Mutating a nanobody against a Methylobacterium DUF6894 protein

The target was a DUF6894 domain-containing protein from Methylobacterium.

Target sequence: MLRYFFDVHDSGPQFDDTGTELAGPDEAYAKAKSLLPDIASELIPTGGDQRMFMVLVRDENGHAVYSATLAFAGQRLQR

Starting nanobody, numbered sequentially along the chain like the target: DVQLVESGGGLVQAGGSLRVSCAASGRTLRKGYMGWFRQAPGKEREFVAAIKWSDGSTYYADSVKGRFTISRDSAKNTVYLQMNSLKPEDTAVYYCAAGFGVDESGTGYGFVWIYWGQGTQVTVSS

Here is the predicted structure of the unmutated complex.
Amino acid sequence: MLRYFFDVHDSGPQFDDTGTELAGPDEAYAKAKSLLPDIASELIPTGGDQRMFMVLVRDENGHAVYSATLAFAGQRLQR
Amino acid sequence: DVQLVESGGGLVQAGGSLRVSCAASGRTLRKGYMGWFRQAPGKEREFVAAIKWSDGSTYYADSVKGRFTISRDSAKNTVYLQMNSLKPEDTAVYYCAAGFGVDESGTGYGFVWIYWGQGTQVTVSS
């Protein structure tokens, strides 16, 4: 098992100080990909029309090994 | 923009009980978790308990199992920590947090805690 840290950037960074033990880097990538939509689905409805979410995965040595970004841009269309 | 506000801290005698509360303004994280951490002076912040918002599943640190109970009130967007059989070692600032799980297997479950409250002081006197 290896420990990975999942930092979330919404309006600013939220650093993961705890970490999660996972089997390896492929599992860490998969978890980051599933985490990002969950964050977005909870936060977009309460915010403005432009949001950006990033998950940054760090390994035990503090090195960034994966980054995933999801951007939302809504637009009101005039009639 | 989830804001977390703890309340209910105070001074209590050893062996006593106390309930702390954490109210979420705006929305709770329906796919996520709410939890409690604590930090005593000069020590690292430690996990106490967590609850999954959707189904009420609970998780506890070994040091508090059997003495502390986490619960939620969905109508009030509030999570509670009932602390019984308090010991001087339980003295700390208790922080509410909200986040998501990153491991569903249960063998090394982990959380990502995104929002934090300001904390409430719990002091247990002998």

All structures and changes in binding described here were computed, and none was checked by experiment.

Step 1. T28R seemed, in the model, not to matter for binding. In CDR1, T28 had only grazed the target's helical residue E42. The arginine formed a hydrogen bond with E42, but between backbones, making no use of its charge. Binder R30 also settled against E42, while binder K31 lost its hydrogen bond to target S41. The parent sequence was kept.

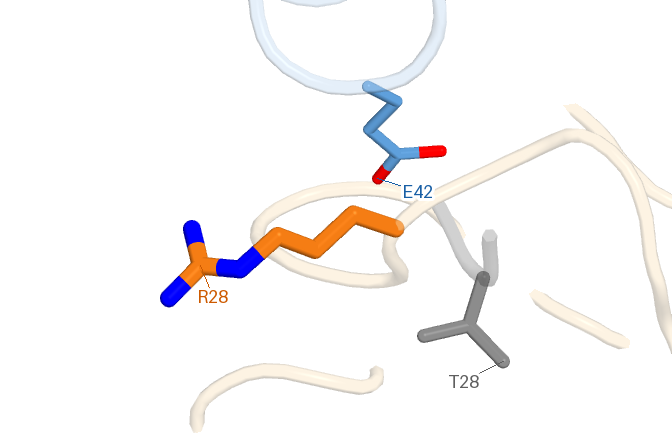
T28R near target E42, with the old binder laid onto the new pose; in the close-ups the old side chain is gray, the new one orange and target residues blue. Throughout, dashed lines are the polar contacts of just the one model drawn; the description keeps to bonds found in a majority of the models.

Step 2. When E104F was applied, the predicted interaction weakened. This CDR3 glutamate had no consistent contact with the target, and the phenylalanine variant could not be placed reliably, so the contacts do not explain the loss. The mutation was dropped.

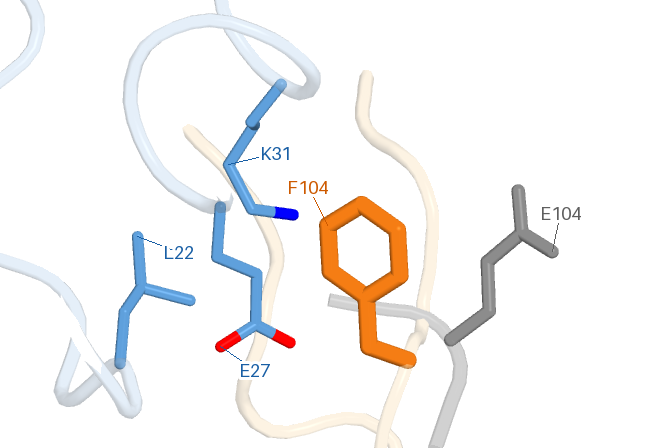
E104F with target L22, E27 and K31.

Step 3. R27Q was tried, and modelled binding held steady. The CDR1 arginine had lain at the fringe of target E42 and T46, whereas glutamine hydrogen-bonded to T46 and to the E42 backbone. Exposed hydrogen bonds often do little more than replace bonds to water, which may be why these brought no gain. The parent sequence stayed.

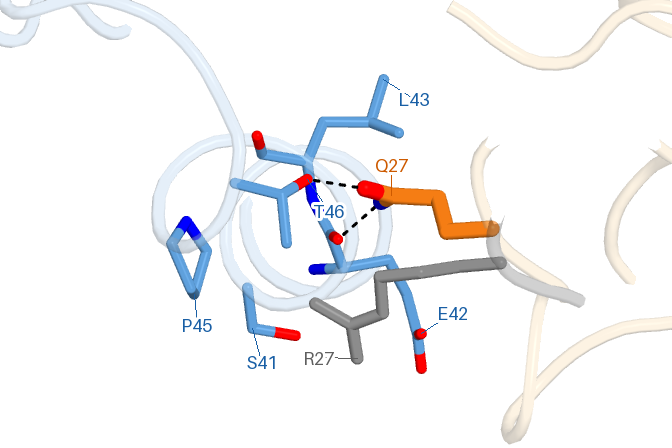
R27Q with target S41, E42, L43, P45 and T46.

Step 4. With F100H+Y115Q, the binder was predicted to bind about as tightly as before. In CDR3, F100 had rested on the helical face formed by target L35, D38, I39 and E42; histidine covered the same residues and added a hydrogen bond to E42. Q115 kept the tyrosine's faint contact with target L43 but not that with D10. Binder G32 gained a backbone hydrogen bond to E42, and binder K31 lost its S41 bond and E42 packing. A flat ring seemed able to stand in for F100, although the two mutations could have offset each other. Neither was kept.

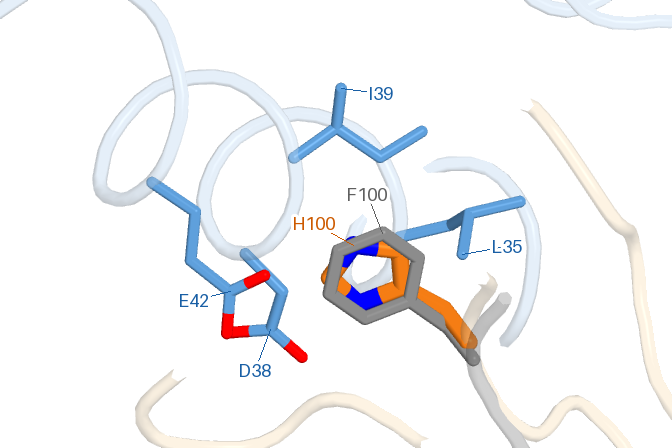
F100H with target L35, D38, I39 and E42.

Step 5. Carrying K31Y+G110Y, the binder formed a far weaker predicted interaction than the parent sequence. Its CDR1 lysine had hydrogen-bonded to target S41 and held E42 through both packing and a backbone hydrogen bond, while G110 in CDR3 had just brushed target T20. The double mutant had no dependable pose, and this step alone could not apportion the damage. Both mutations were discarded.

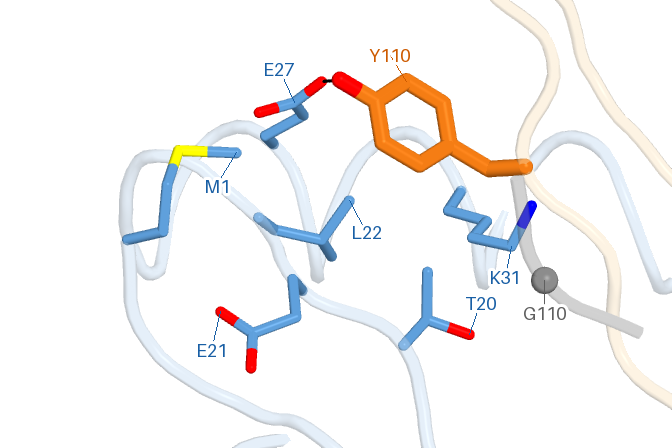
G110Y with target M1, T20, E21, L22, E27 and K31.

Step 6. K31Y alone seemed to hurt computed binding severely, again leaving no trustworthy pose. It was therefore sufficient for a loss like that in step 5, and the effect of G110Y remained unknown. A flexible, positive lysine plausibly suited the surroundings of target D38, S41 and E42 much better than a bulky, neutral ring. The lysine was retained.

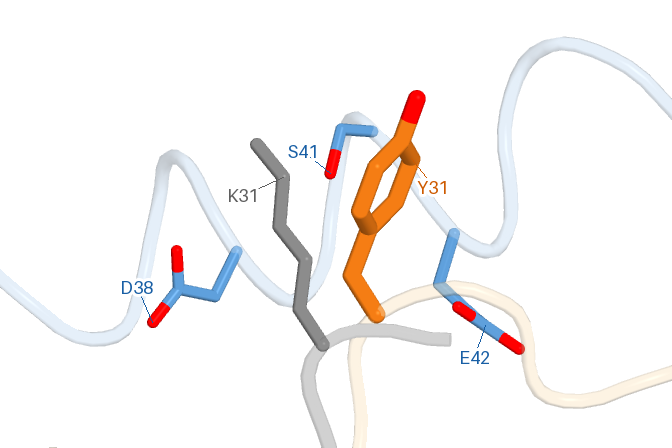
Binder K31Y with target D38, S41 and E42.

Step 7. Once F100T was introduced, binding was expected to weaken. The phenylalanine had spanned target L35, D38, I39 and E42, and with threonine the model found no convincing arrangement. A short, branched side chain probably could not cover the stretch of helix that both phenylalanine and histidine had reached. F100 stayed.

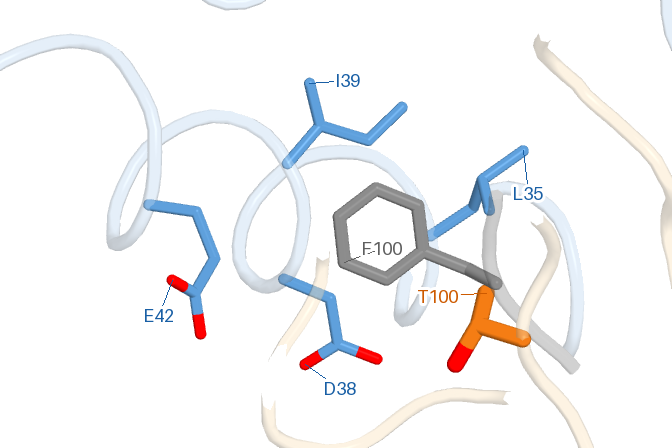
F100T with target L35, D38, I39 and E42.

Step 8. R27T was tried, with essentially no change in predicted binding. Where arginine had made only glancing contacts, threonine hydrogen-bonded to target E42, as did binder T28 and the backbone of binder L29. In exchange, binder K31 lost its S41 bond and E42 packing, and binder V102 came off target T20. CDR1 seemed to have traded one way of holding E42 for another, and the parent sequence was kept.

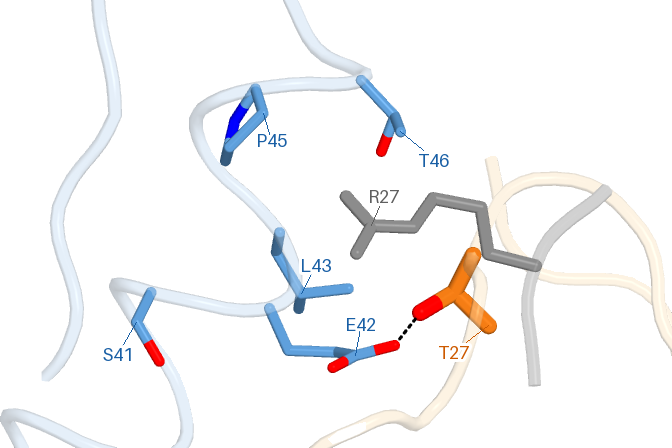
R27T with target S41, E42, L43, P45 and T46.

Step 9. With F111N, the modelled binder appeared to hold the target just as tightly. This CDR3 phenylalanine had scarcely reached target D16 and T20, so there was presumably little packing to lose. N111 made a backbone hydrogen bond to T20, binder Y109 paired backbones with target E21, framework R45 bonded to target T18, and binder R27 met target P45. Against that, binder K31 and V102 lost their packing on E42 and T20, respectively. The mutation was not adopted.

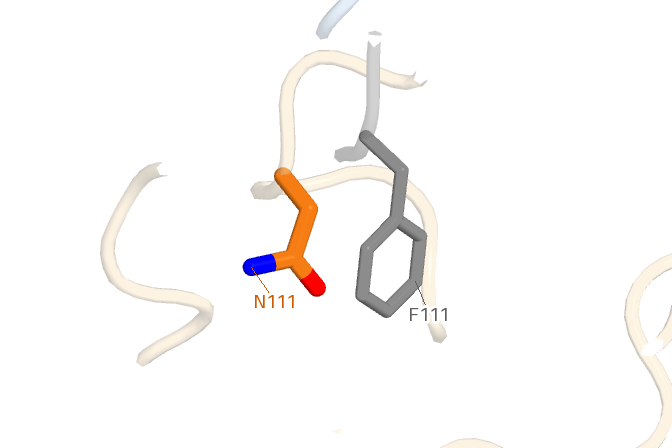
F111N, with no target residue close enough to be drawn.

Step 10. Carrying I114L, the binder made a stronger predicted interaction than the parent sequence. The CDR3 isoleucine had sat against V8 on a target strand and I39 on the helix. Leucine kept V8 and exchanged I39 for the loop residue Q14, while binder V112 gained packing on target L35. Since the two side chains are isomers, the gain probably came from shape: moving the branch away from the backbone may have let this part of CDR3 seat better. I114L entered the parent sequence.

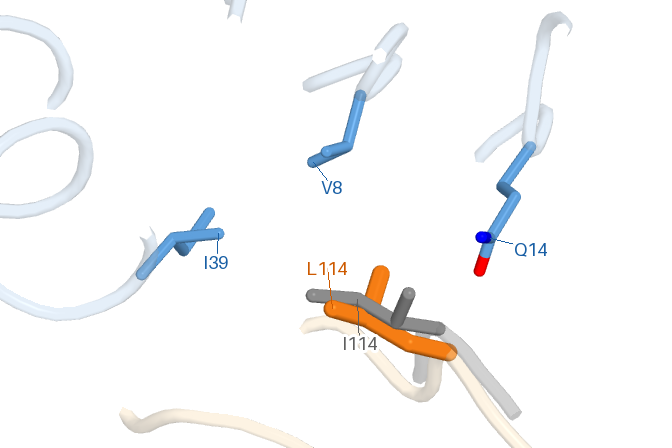
I114L with target V8, Q14 and I39.

Step 11. R27H+Y109S seemed to help binding in the model. In the current parent, R27 had packed against target E42 and T46 and formed a salt bridge with E42. Histidine gave up that bridge and the E42 packing but kept T46 and a hydrogen bond to the E42 backbone. In CDR3, Y109 had lacked any stable contact, and serine came lightly against target R3 and G19. New backbone hydrogen bonds joined binder V102 to the target's K31 and binder G110 to target G19. CDR3 may have settled more closely, but neither mutation was tested alone, and both were carried forward.

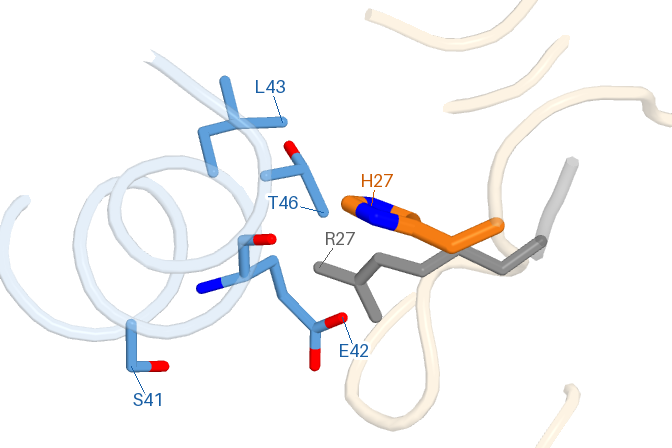
R27H with target S41, E42, L43 and T46.

Step 12. When Y115F was applied, the computed interaction strengthened. The tyrosine, at the end of CDR3, had only skimmed target D10 and L43. Phenylalanine packed properly on L43, and the neighbouring binder L114 picked up target I39. Removing the hydroxyl likely let the ring lie against this nonpolar patch without burying a polar group; the glutamine of step 4 had also merely grazed it. Y115F joined the parent sequence.

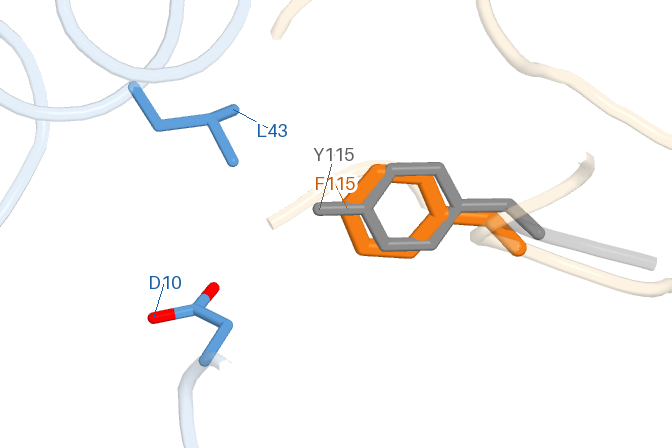
Y115F with target D10 and L43.

Step 13. V112K was tried, and predicted binding dropped sharply. This CDR3 valine had nestled among target F6, V8 and L35, where strand meets helix. Lysine left all three and lay against the loop residue D16, presumably because its charge could not be buried there. Binder V102 gained target L35 and binder D103 shifted from target L22 to T20, while binder K31 lost its S41 bond and E42 packing. The valine was kept.

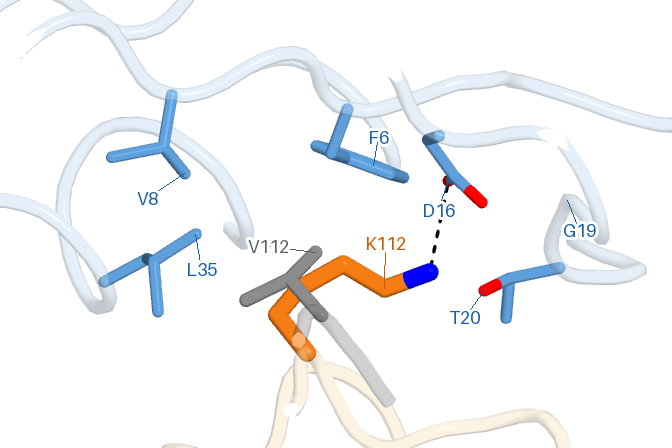
V112K with target F6, V8, D16, G19, T20 and L35.

Step 14. With L29F+G32I, the binder was predicted to bind more tightly. Both positions lie in CDR1. L29 had been in marginal contact with target E42 and L43; F29 and I32 each only brushed E42, and binder K31 lost its hydrogen bond to target S41. These contacts do not account for the gain. The larger side chains might have steadied the loop, but their separate effects were unknown. Both went into the parent sequence.

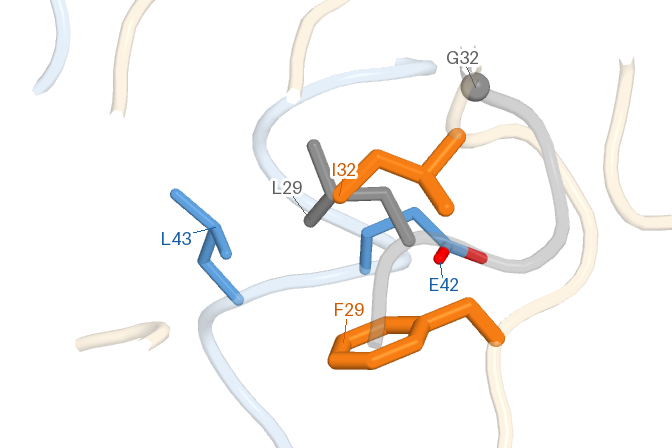
L29F+G32I with target E42 and L43.

Step 15. Carrying L114F, the binder formed a weaker modelled interaction than the parent sequence. Phenylalanine touched the same target residues as leucine, V8, Q14 and I39, but binder V112 lost V8 and gained D16. The larger ring seemed to have nudged its neighbour partly off the hydrophobic patch. Leucine stayed.

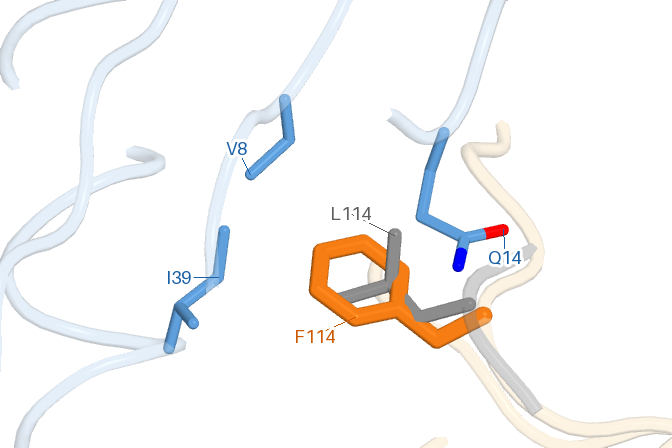
L114F with target V8, Q14 and I39.

Step 16. K31R+F100I seemed to hurt predicted binding badly. By now binder K31 formed a salt bridge with target D38, packed against D38 and E42, and kept its backbone bond to E42, while F100 still covered L35, D38, I39 and E42. No reliable pose emerged for the mutant. Arginine preserved the charge but changed its geometry, and isoleucine, like threonine, put a branched side chain in place of the ring. Either could have been responsible, and both were rejected.

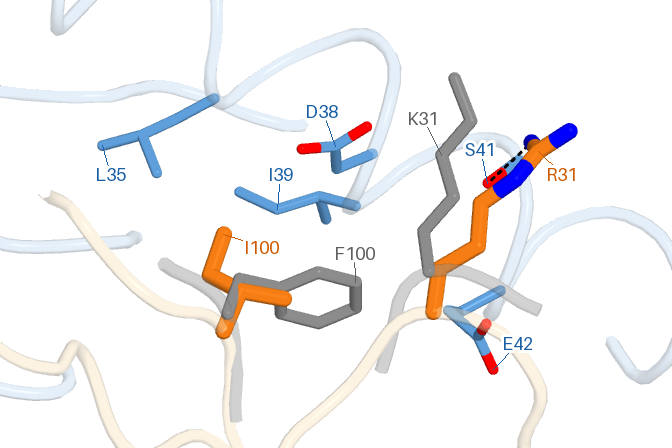
Binder K31R+F100I with target L35, D38, I39, S41 and E42.

Step 17. When G110R+V112I was applied, the computed interaction weakened greatly. G110 had lain lightly against target G19 and T20, and V112 had packed on F6, V8 and L35. The mutant could not be positioned with confidence. Arginine may have crowded a spot suited to glycine, or isoleucine may have overfilled the valine's site; the pair could not distinguish these. Neither was kept.

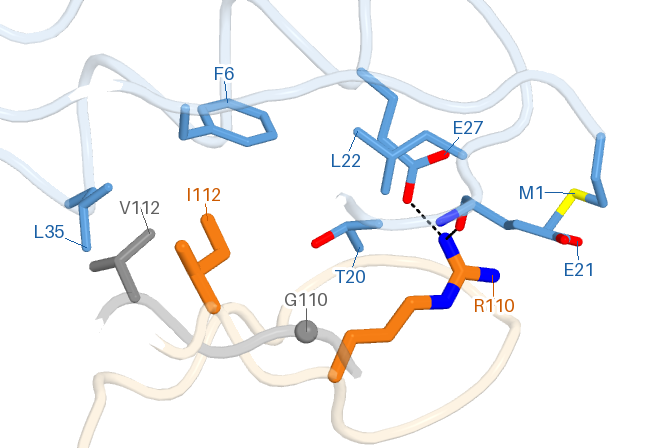
G110R+V112I with target M1, F6, T20, E21, L22, E27 and L35.

Step 18. L114H was tried, and binding fell in the model. Histidine kept the leucine's packing on target V8 and Q14 and added a backbone hydrogen bond to Q14, but lost I39. Binder F29 also gained a backbone bond to target E42. These bonds apparently did not make up for putting a polar ring between V8 and I39, and the parent sequence was retained.

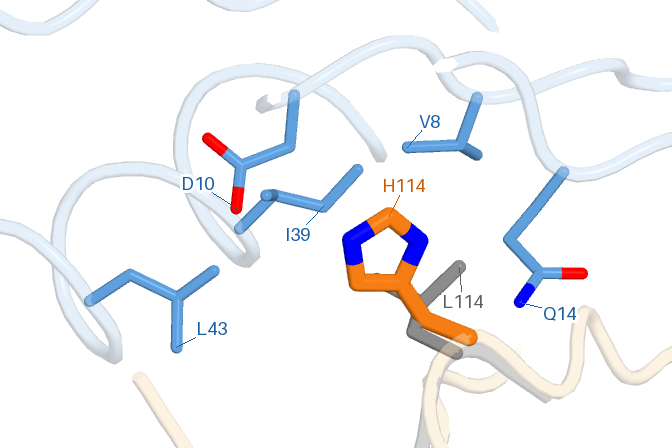
L114H with target V8, D10, Q14, I39 and L43.

The best design was that of step 14, carrying R27H+L29F+G32I+Y109S+I114L+Y115F. It was predicted to bind far better than the starting nanobody, with moderate confidence in the modelled interface.

Final sequence: DVQLVESGGGLVQAGGSLRVSCAASGHTFRKIYMGWFRQAPGKEREFVAAIKWSDGSTYYADSVKGRFTISRDSAKNTVYLQMNSLKPEDTAVYYCAAGFGVDESGTGSGFVWLFWGQGTQVTVSS

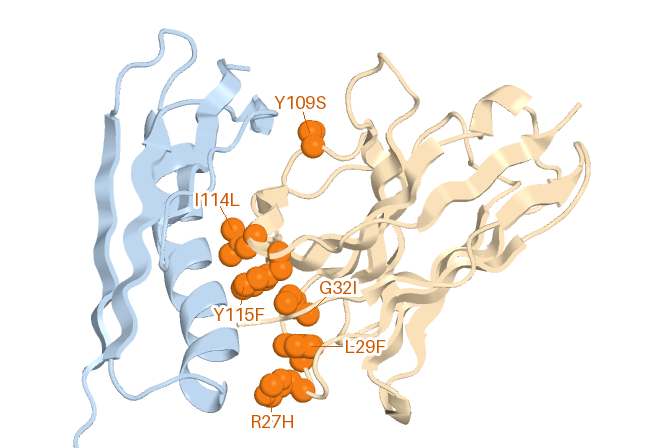
The whole final complex, with the target pale blue, the binder pale orange and side chains that differ from the start shown as orange spheres.

For this target, the predictions favored well-fitted nonpolar side chains from CDR3 across the strand and helix surfaces. Binder position 112 suited valine, against target F6, V8 and L35. Position 114 preferred leucine, against V8, Q14 and I39, to isoleucine or either ring tried. Position 115 favored phenylalanine on L43, and position 100 appeared to need a ring across L35, D38, I39 and E42. Alongside these, binder V102 packed on target F6, T20 and K31, and binder D103 formed a salt bridge with the target's K31, despite lying near the like-charged E27.

In CDR1, the predictions favored lysine at binder position 31, facing the target's acidic D38 and E42, with the backbone of binder R30 also holding E42. Position 27 was tolerant, and the gains from H27 with S109 and from F29 with I32 were established only as pairs. The models argued against a positive charge at 112, tyrosine at 31, threonine at 100 and phenylalanine at 104; large residues at 110 were suspect but never tested alone. Extra hydrogen bonds often left predicted binding no better, whereas both single mutations that improved it refined hydrophobic packing.